Scientist: The target is an ABM domain-containing protein from Devosia: MILRQWSARIRTADEARYVAYIEETGAAHYAATDGNLGFQILTSAEADGISTITTLSWWTDLAAVKRFAGEDYQRAQYYPEDDAFLVERTEFVQHHLVRASAMGGVR

The starting nanobody, numbered sequentially along its chain, is: QVQLQESGGGLVQAGGSLRLSCAASGRIDSRYPMGWFRKAPGKEREFVAAIFLRSGRTYYADSVKGRFAFSRDNAKNTVYLQMNSLKPEDTAVYYCVAGPLIVFQTGYTDVRQYWGQGTQVTVSS

This is the structural model for those sequences.
């Protein structure tokens, strides 16, 4: 199981609007790709009206990541209006091999 | 499980109008845009227009901007494409499509997507 992690900085005032945009763009793409196991969109307020936004997506294997991102899978994927929200683009994303996990939240 | 049903195609004189409809039978993820591609004989399939169901955000091909406009009835899971000032070069089979935005941007992707059977639009001079 692979965790794909993307992070960038936005204005805190834009958090809700950008989360909604990501849900219609990148998250819809996650959900439509065979081998996607789920996602989370995270925000963390920093100083000076800036927030970090993070997407976490879980994948069965590297083949599933490549179905989503193509052969150059370490590059971040962007949609037409991302730049209206982003302080700057993040060029590369991180991939983690999941070594341990526990199922939570739904009992 | 999702099926798309197009209607509203037909024969019309140049300068005329048609309204295409696309109804989804079954539940579409509300994050998916719905939209249209068209295929004319001897040409590659081309993007026409797309609308995001939640936000109402729209995208149009340059060739149709100002002439084609979306409207929608969210209660009926139906989108409408009003096509005005039709030209002979608009003659094509129009396909309703539902899927993530990448489908509309690139034409092909290895993702879940839904296509209607197509409706013929013919514009005579």
């Amino acid at each position: 199981m692979i965790l794909r992690q993307w992070s960038a900085r936005i204005r805190t005032a834009d958090e809700a609007r950008y989360v909604a945009y990501i849900e219609e763009t990148g998250a819809a793409h996650y959900a439509a790709t065979d081998g996607n196991l789920g996602f989370q969109i995270l925000t963390s307020a920093e100083a000076d009206g800036i927030s970090t936004i993070t997407t976490l997506s879980w994948w069965t294997d590297l083949a599933a990541v490549k179905r989503f991102a193509g052969e150059d899978y370490q590059r971040a994927q962007y949609y037409p209006e991302d730049d209206a929200f982003l302080v700057e683009r993040t060029e590369f994303v991180q991939h983690h091999l999941v070594r341990a996990s526990a199922m939570g939240g739904v009992r | 499980q999702v099926q798309l049903q197009e209607s509203g195609g037909g024969l019309v004189q140049a300068g005329g109008s048609l309204r295409l409809s696309c109804a989804a039978s079954g539940r579409i993820d509300s994050r998916y845009p719905m939209g249209w591609f068209r295929k004319a004989p001897g040409k590659e399939r081309e993007f026409v227009a797309a609308i995001f169901l939640r936000s109402g955000r729209t995208y149009y091909a340059d060739s149709v901007k100002g002439r084609f406009a979306f409207s929608r009835d969210n209660a009926k899971n139906t989108v409408y494409l009003q096509m005005n000032s039709l030209k002979p070069e608009d003659t094509a089979v129009y396909y309703c499509v539902a899927g993530p935005l990448i489908v509309f941007q690139t034409g092909y992707t290895d993702v879940r997507q839904y296509w209607g059977q197509g409706t013929q639009v013919t514009v005579s001079s």

Colleague: Every structure and binding outcome here is computed, not measured.

Scientist: What does Y108W do? The binder's Tyr108, in CDR3, has no steady target contact.

Colleague: The modelled interaction gets much weaker. The nanobody has no reliable placement, so contacts can't explain why.

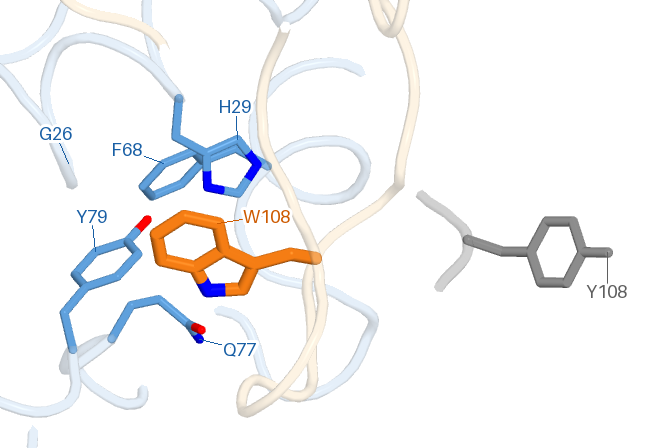
Y108W near target His29, Phe68 and Tyr79, with old side chains gray, new ones orange and target residues blue. Throughout, dashed lines are the polar contacts of just the one model drawn; the text follows the consensus of the predictions, so the two can differ.

Scientist: And P33A/Y108W? The binder's Pro33, in CDR1, also lacks steady contact.

Colleague: This design is more likely to bind, by the model, and becomes the parent. Trp108 lies against target His29, Ala69 and Gly70 and hydrogen-bonds to Arg67's backbone. Ala33 makes no steady contact, so it may help indirectly, letting the loops accommodate the larger ring.

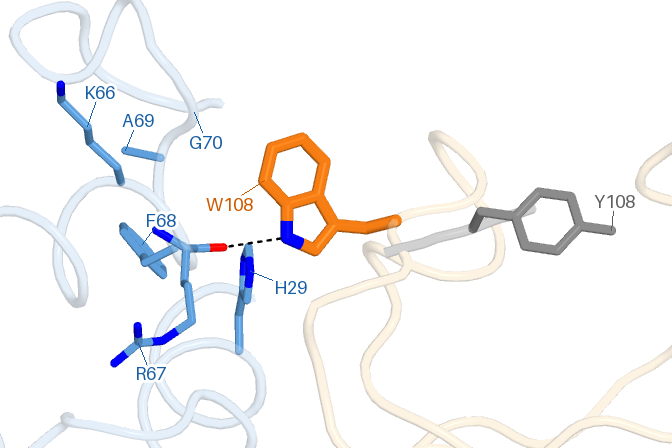
Y108W with target His29, Arg67, Ala69 and Gly70.

Scientist: What about V111T/R112L in CDR3? Both residues touch target Ala32, and Arg112 also forms a backbone hydrogen bond there and a salt bridge with Asp34.

Colleague: The modelled interaction weakens sharply, leaving no dependable pose. Leucine cannot form that salt bridge, and threonine makes a nonpolar contact more polar; either could matter.

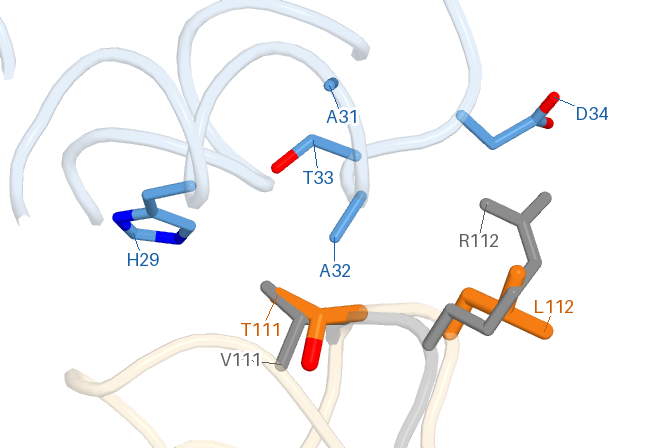
V111T/R112L near target Ala32 and Asp34.

Scientist: Take P100H/Q105F/V111T, all in CDR3. Pro100 rests against target Ala28, His29 and Ala32, Gln105 against Pro80, and Val111 against Ala32.

Colleague: Binding is far less likely, by the model, and the placement is uncertain. Histidine might crowd the target's helix, but no substitution can be singled out.

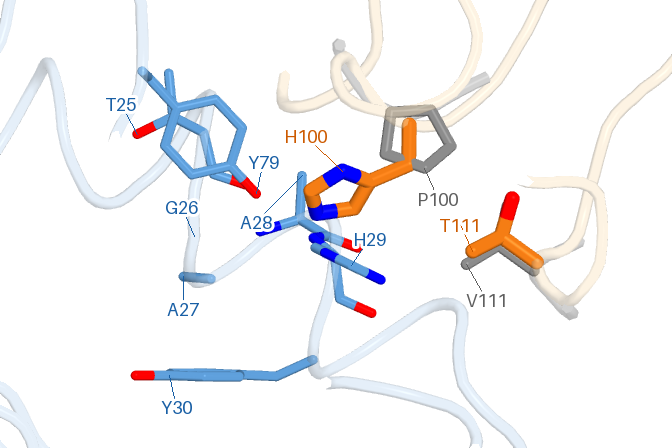
P100H and V111T near target Ala28 and His29.

Scientist: How does R31H/P100Y fare? The binder's Arg31, in CDR1, touches target Glu23, and Pro100 sits on that same helix.

Colleague: The modelled interaction is much weaker, with no trustworthy pose. Tyrosine may be too bulky for proline's place, and histidine gives up most of the positive charge beside Glu23.

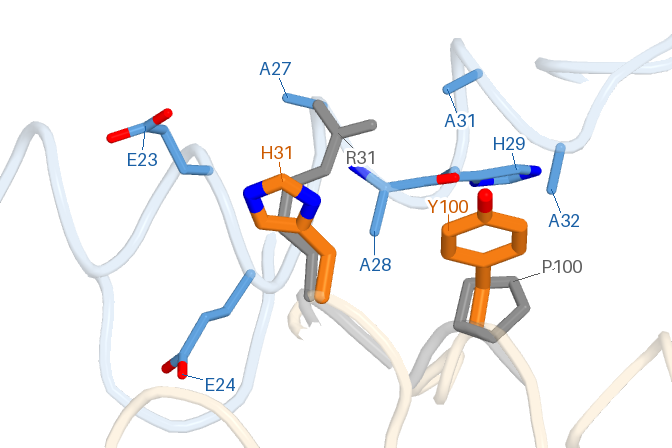
R31H/P100Y near target Glu23, Ala28 and His29.

Scientist: What happens with F52H? Phe52, in CDR2, lies against target Glu24.

Colleague: The modelled interaction gets weaker. His52 still touches Glu24, and binder Tyr59 gains a hydrogen bond to it, but Ser55 loses its backbone bond there. Perhaps a polar ring is a poorer partner for the glutamate's hydrocarbon stem.

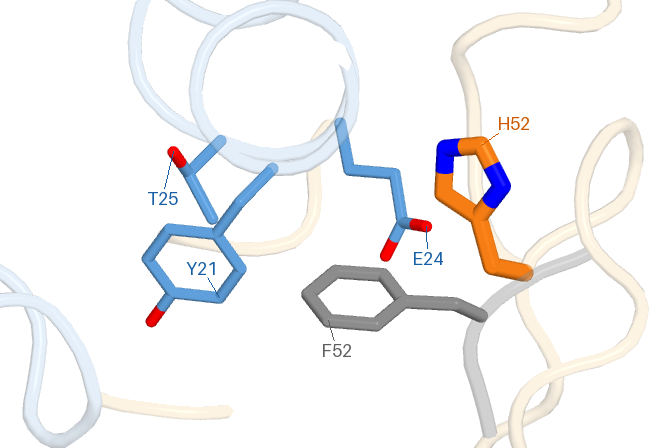
F52H with target Tyr21, Glu24 and Thr25.

Scientist: And Y32T? The binder's Tyr32, in CDR1, touches target Ala32.

Colleague: That is less likely to bind, by the model. Thr32 has no steady contact. Binder Arg31 shifts to form a salt bridge with target Glu23 and reach Ala28 and Phe39, while Ser55 loses its backbone bond to Glu24. The small, polar replacement may unsettle the neighboring loops.

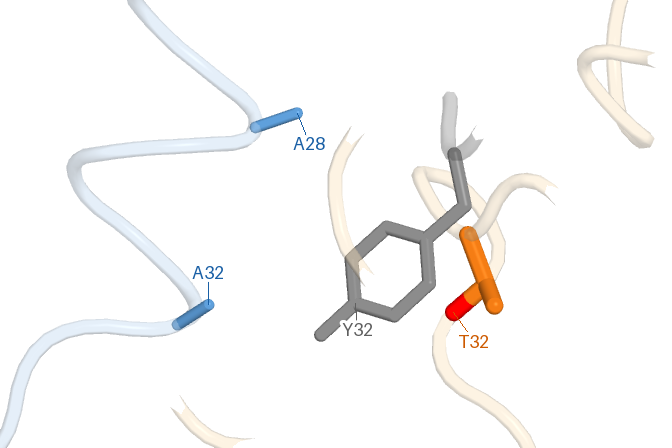
Y32T with target Ala28 and Ala32.

Scientist: What about Q105F alone, where the glutamine meets target Pro80?

Colleague: The modelled interaction becomes far weaker, and the pose is unresolved. This substitution could therefore account for the earlier P100H/Q105F/V111T result by itself. The site may need glutamine's flexibility or polarity.

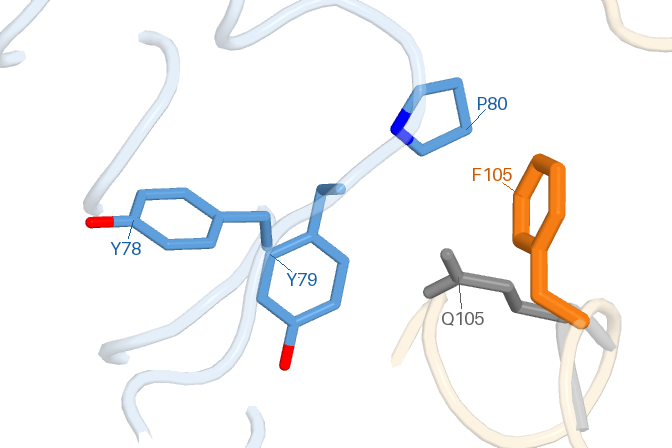
Q105F near target Tyr78, Tyr79 and Pro80.

Scientist: Consider F52K/I102L. Phe52 contacts target Glu24, and Ile102, in CDR3, contacts His29 and Tyr79.

Colleague: By the model, binding becomes much less likely, with no reliable arrangement. Lysine puts charge into what was a nonpolar contact, and leucine's different branching may fit the target's rings poorly. Their effects can't be separated.

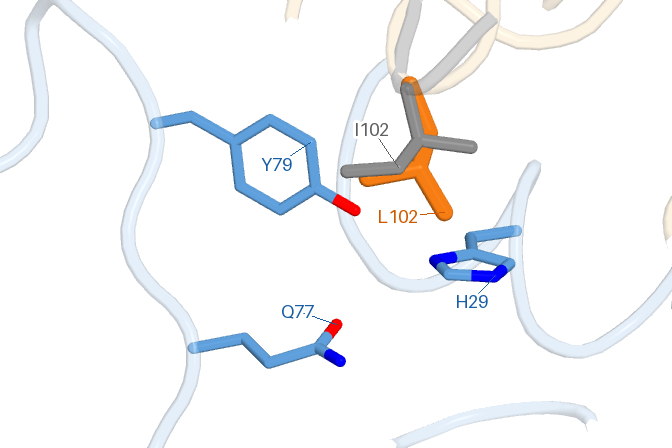
I102L near target His29, Gln77 and Tyr79.

Scientist: And R31K/S55N/I102S? Arg31 touches target Glu23, Ser55 in CDR2 hydrogen-bonds to Glu24, and Ile102 meets His29 and Tyr79.

Colleague: The modelled interaction is far weaker, and the docking is uncertain. Lysine keeps the charge, but asparagine could disturb the hydrogen bonds, and serine removes much of isoleucine's nonpolar surface.

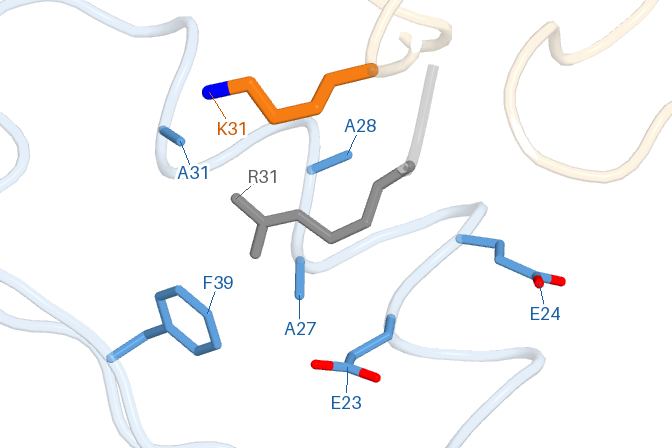
R31K near target Glu23, Glu24 and Phe39.

Scientist: What comes of R31G/Y32K? These CDR1 residues touch target Glu23 and Ala32, respectively.

Colleague: The design is much less likely to bind, by the model, and has no settled pose. Glycine may loosen the loop, while lysine may put charge beside the target's alanines.

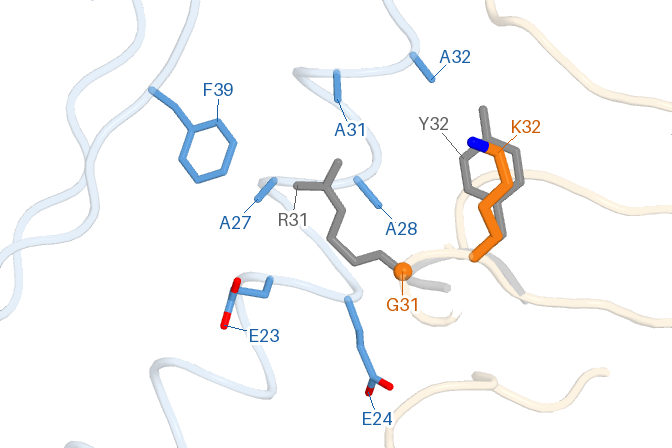
R31G/Y32K near target Glu23, Ala28 and Ala32.

Scientist: How about F52M, replacing the ring against target Glu24?

Colleague: The modelled interaction gets stronger, and this becomes the parent. Met52 touches the same residue, so the contacts alone don't explain the gain. Set beside histidine, it suggests a flexible, nonpolar side chain fits well along the glutamate.

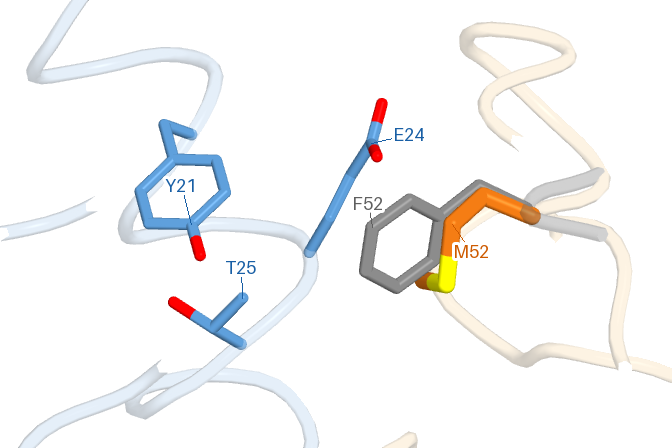
F52M with target Tyr21, Glu24 and Thr25.

Scientist: Take L101I/R112V. Leu101, in CDR3, touches target Tyr79. Arg112 holds the backbone of target Ala31 and Ala32 and pairs with Asp34.

Colleague: A much weaker modelled interaction results. Ile101 keeps Tyr79 and adds Thr25, but Val112 has no steady contact, and binder Trp108 loses its bond to Arg67. Losing the arginine's anchoring is the likelier cause.

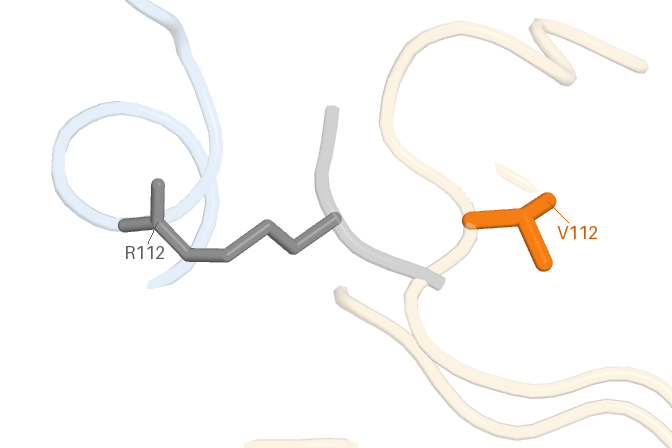
R112V, with no target residue near enough to be drawn.

Scientist: And Y59K/R112Y? Tyr59, in CDR2, touches target Pro80 and hydrogen-bonds to Glu81, while Arg112 pairs with Asp34.

Colleague: Binding is far less likely, by the model, with no credible placement. Lysine could in principle pair with Glu81, but the ring against Pro80 and the charge facing Asp34 are both gone.

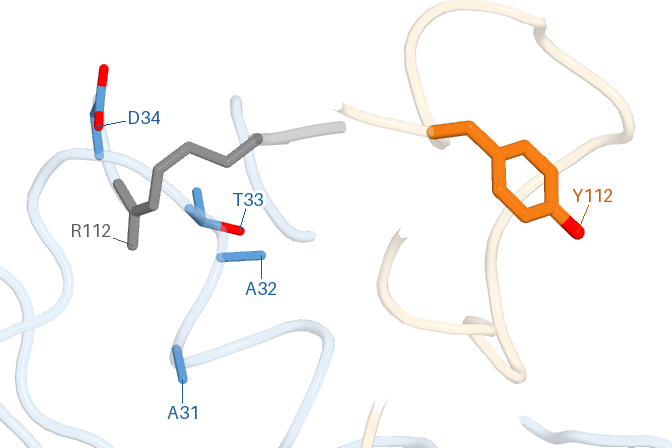
R112Y near target Ala31, Ala32 and Asp34.

Scientist: What about Y32F/R57I/P100G? Tyr32 touches target Ala32, Arg57 in CDR2 meets Tyr21 and forms a salt bridge with Glu81, and Pro100 touches Ala28 and Ala32.

Colleague: The modelled interaction weakens greatly, and no pose is dependable. Isoleucine cannot pair with Glu81, and glycine may leave CDR3 too flexible, though neither effect is isolated.

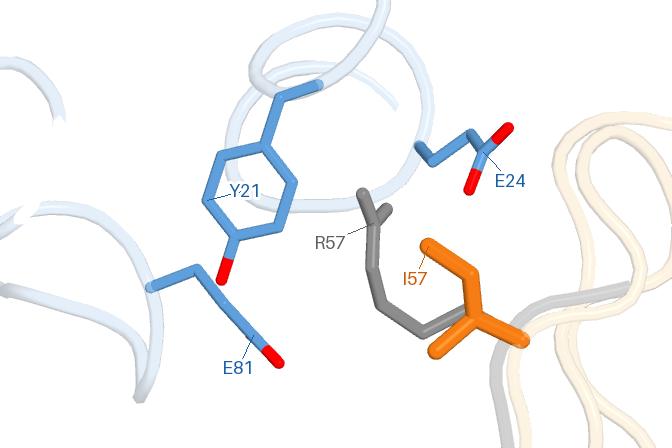
R57I near target Tyr21, Glu24 and Glu81.

Scientist: How does R31I/W108Y/R112P fare? Arg31 touches target Glu23, Trp108 spans His29 and Arg67 through Gly70, and Arg112 grips Ala31, Ala32 and Asp34.

Colleague: It is much less likely to bind, by the model, and its placement is unclear. Proline has neither a positive charge nor a backbone NH to donate, and tyrosine offers less surface than tryptophan. Losing Arg31 may contribute too.

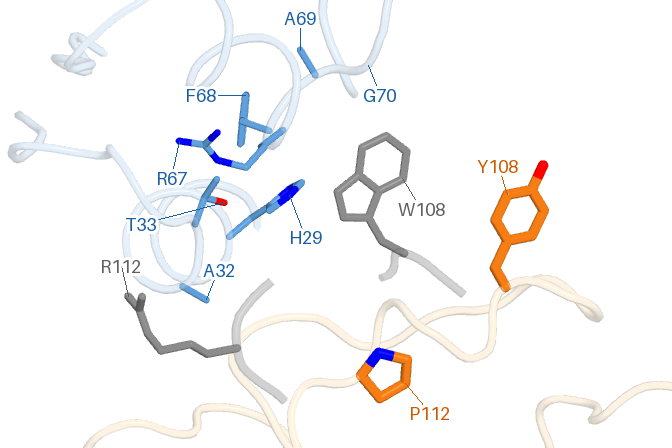
W108Y/R112P near target His29, Ala32 and Arg67.

Scientist: And Y32L/L101I/T106S? Tyr32 touches target Ala32, Leu101 touches Tyr79, and Thr106, in CDR3, has no steady contact.

Colleague: The modelled interaction strengthens, and all three are carried forward. Ile101 now meets target Thr25 and Pro80, Leu32 only grazes Ala28, and Ser106 makes no steady contact. Binder Arg54 gains contact with Glu24, while Trp108 leaves His29. Isoleucine may fit better between the target's helix and loop, but the credit can't be divided.

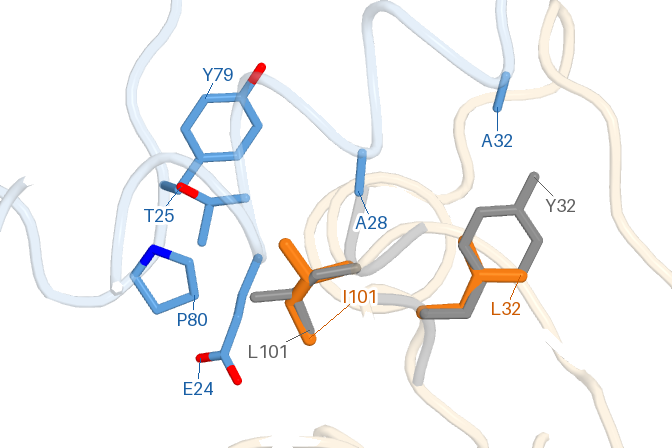
Y32L and L101I with target Thr25, Ala28 and Pro80.

Scientist: Which design is best overall?

Colleague: That one, carrying Y32L/P33A/F52M/L101I/T106S/Y108W. It has a confidently predicted interface and is far more likely to bind than the starting nanobody, by the model: QVQLQESGGGLVQAGGSLRLSCAASGRIDSRLAMGWFRKAPGKEREFVAAIMLRSGRTYYADSVKGRFAFSRDNAKNTVYLQMNSLKPEDTAVYYCVAGPIIVFQSGWTDVRQYWGQGTQVTVSS

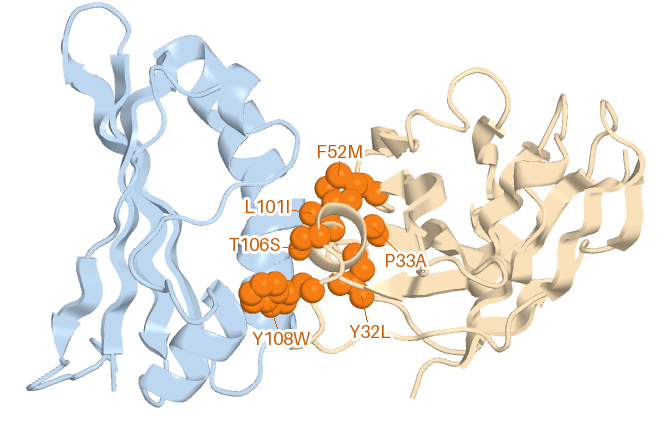
The final complex, with the target pale blue, the binder pale orange and side chains that differ from the start as orange spheres.

Scientist: So what does this target want from a binder?

Colleague: The predictions favor nonpolar contacts flanked by charge pairs and hydrogen bonds. In CDR3, compact Pro100 and Val111 sit on the target's helix around Ala32, while Ile101 and Ile102 link that helix to Tyr79 and Pro80. Polar Gln105 bonds to the backbone of target Tyr78. Bulky Trp108 covers target Phe68 through Gly70, but is favored only alongside binder Ala33.

The target's acidic residues take complementary partners: binder Arg112 at Asp34, Arg57 and Tyr59 at Glu81, Arg31 beside Glu23, and flexible Met52 with hydrogen-bonding Ser55 at Glu24.

The predictions argue most directly against histidine at binder position 52, threonine at 32 and phenylalanine at 105. Every design replacing Arg31, Pro100, Ile102 or Arg112 also fares much worse, so keeping them is favored, although each was changed only alongside other residues.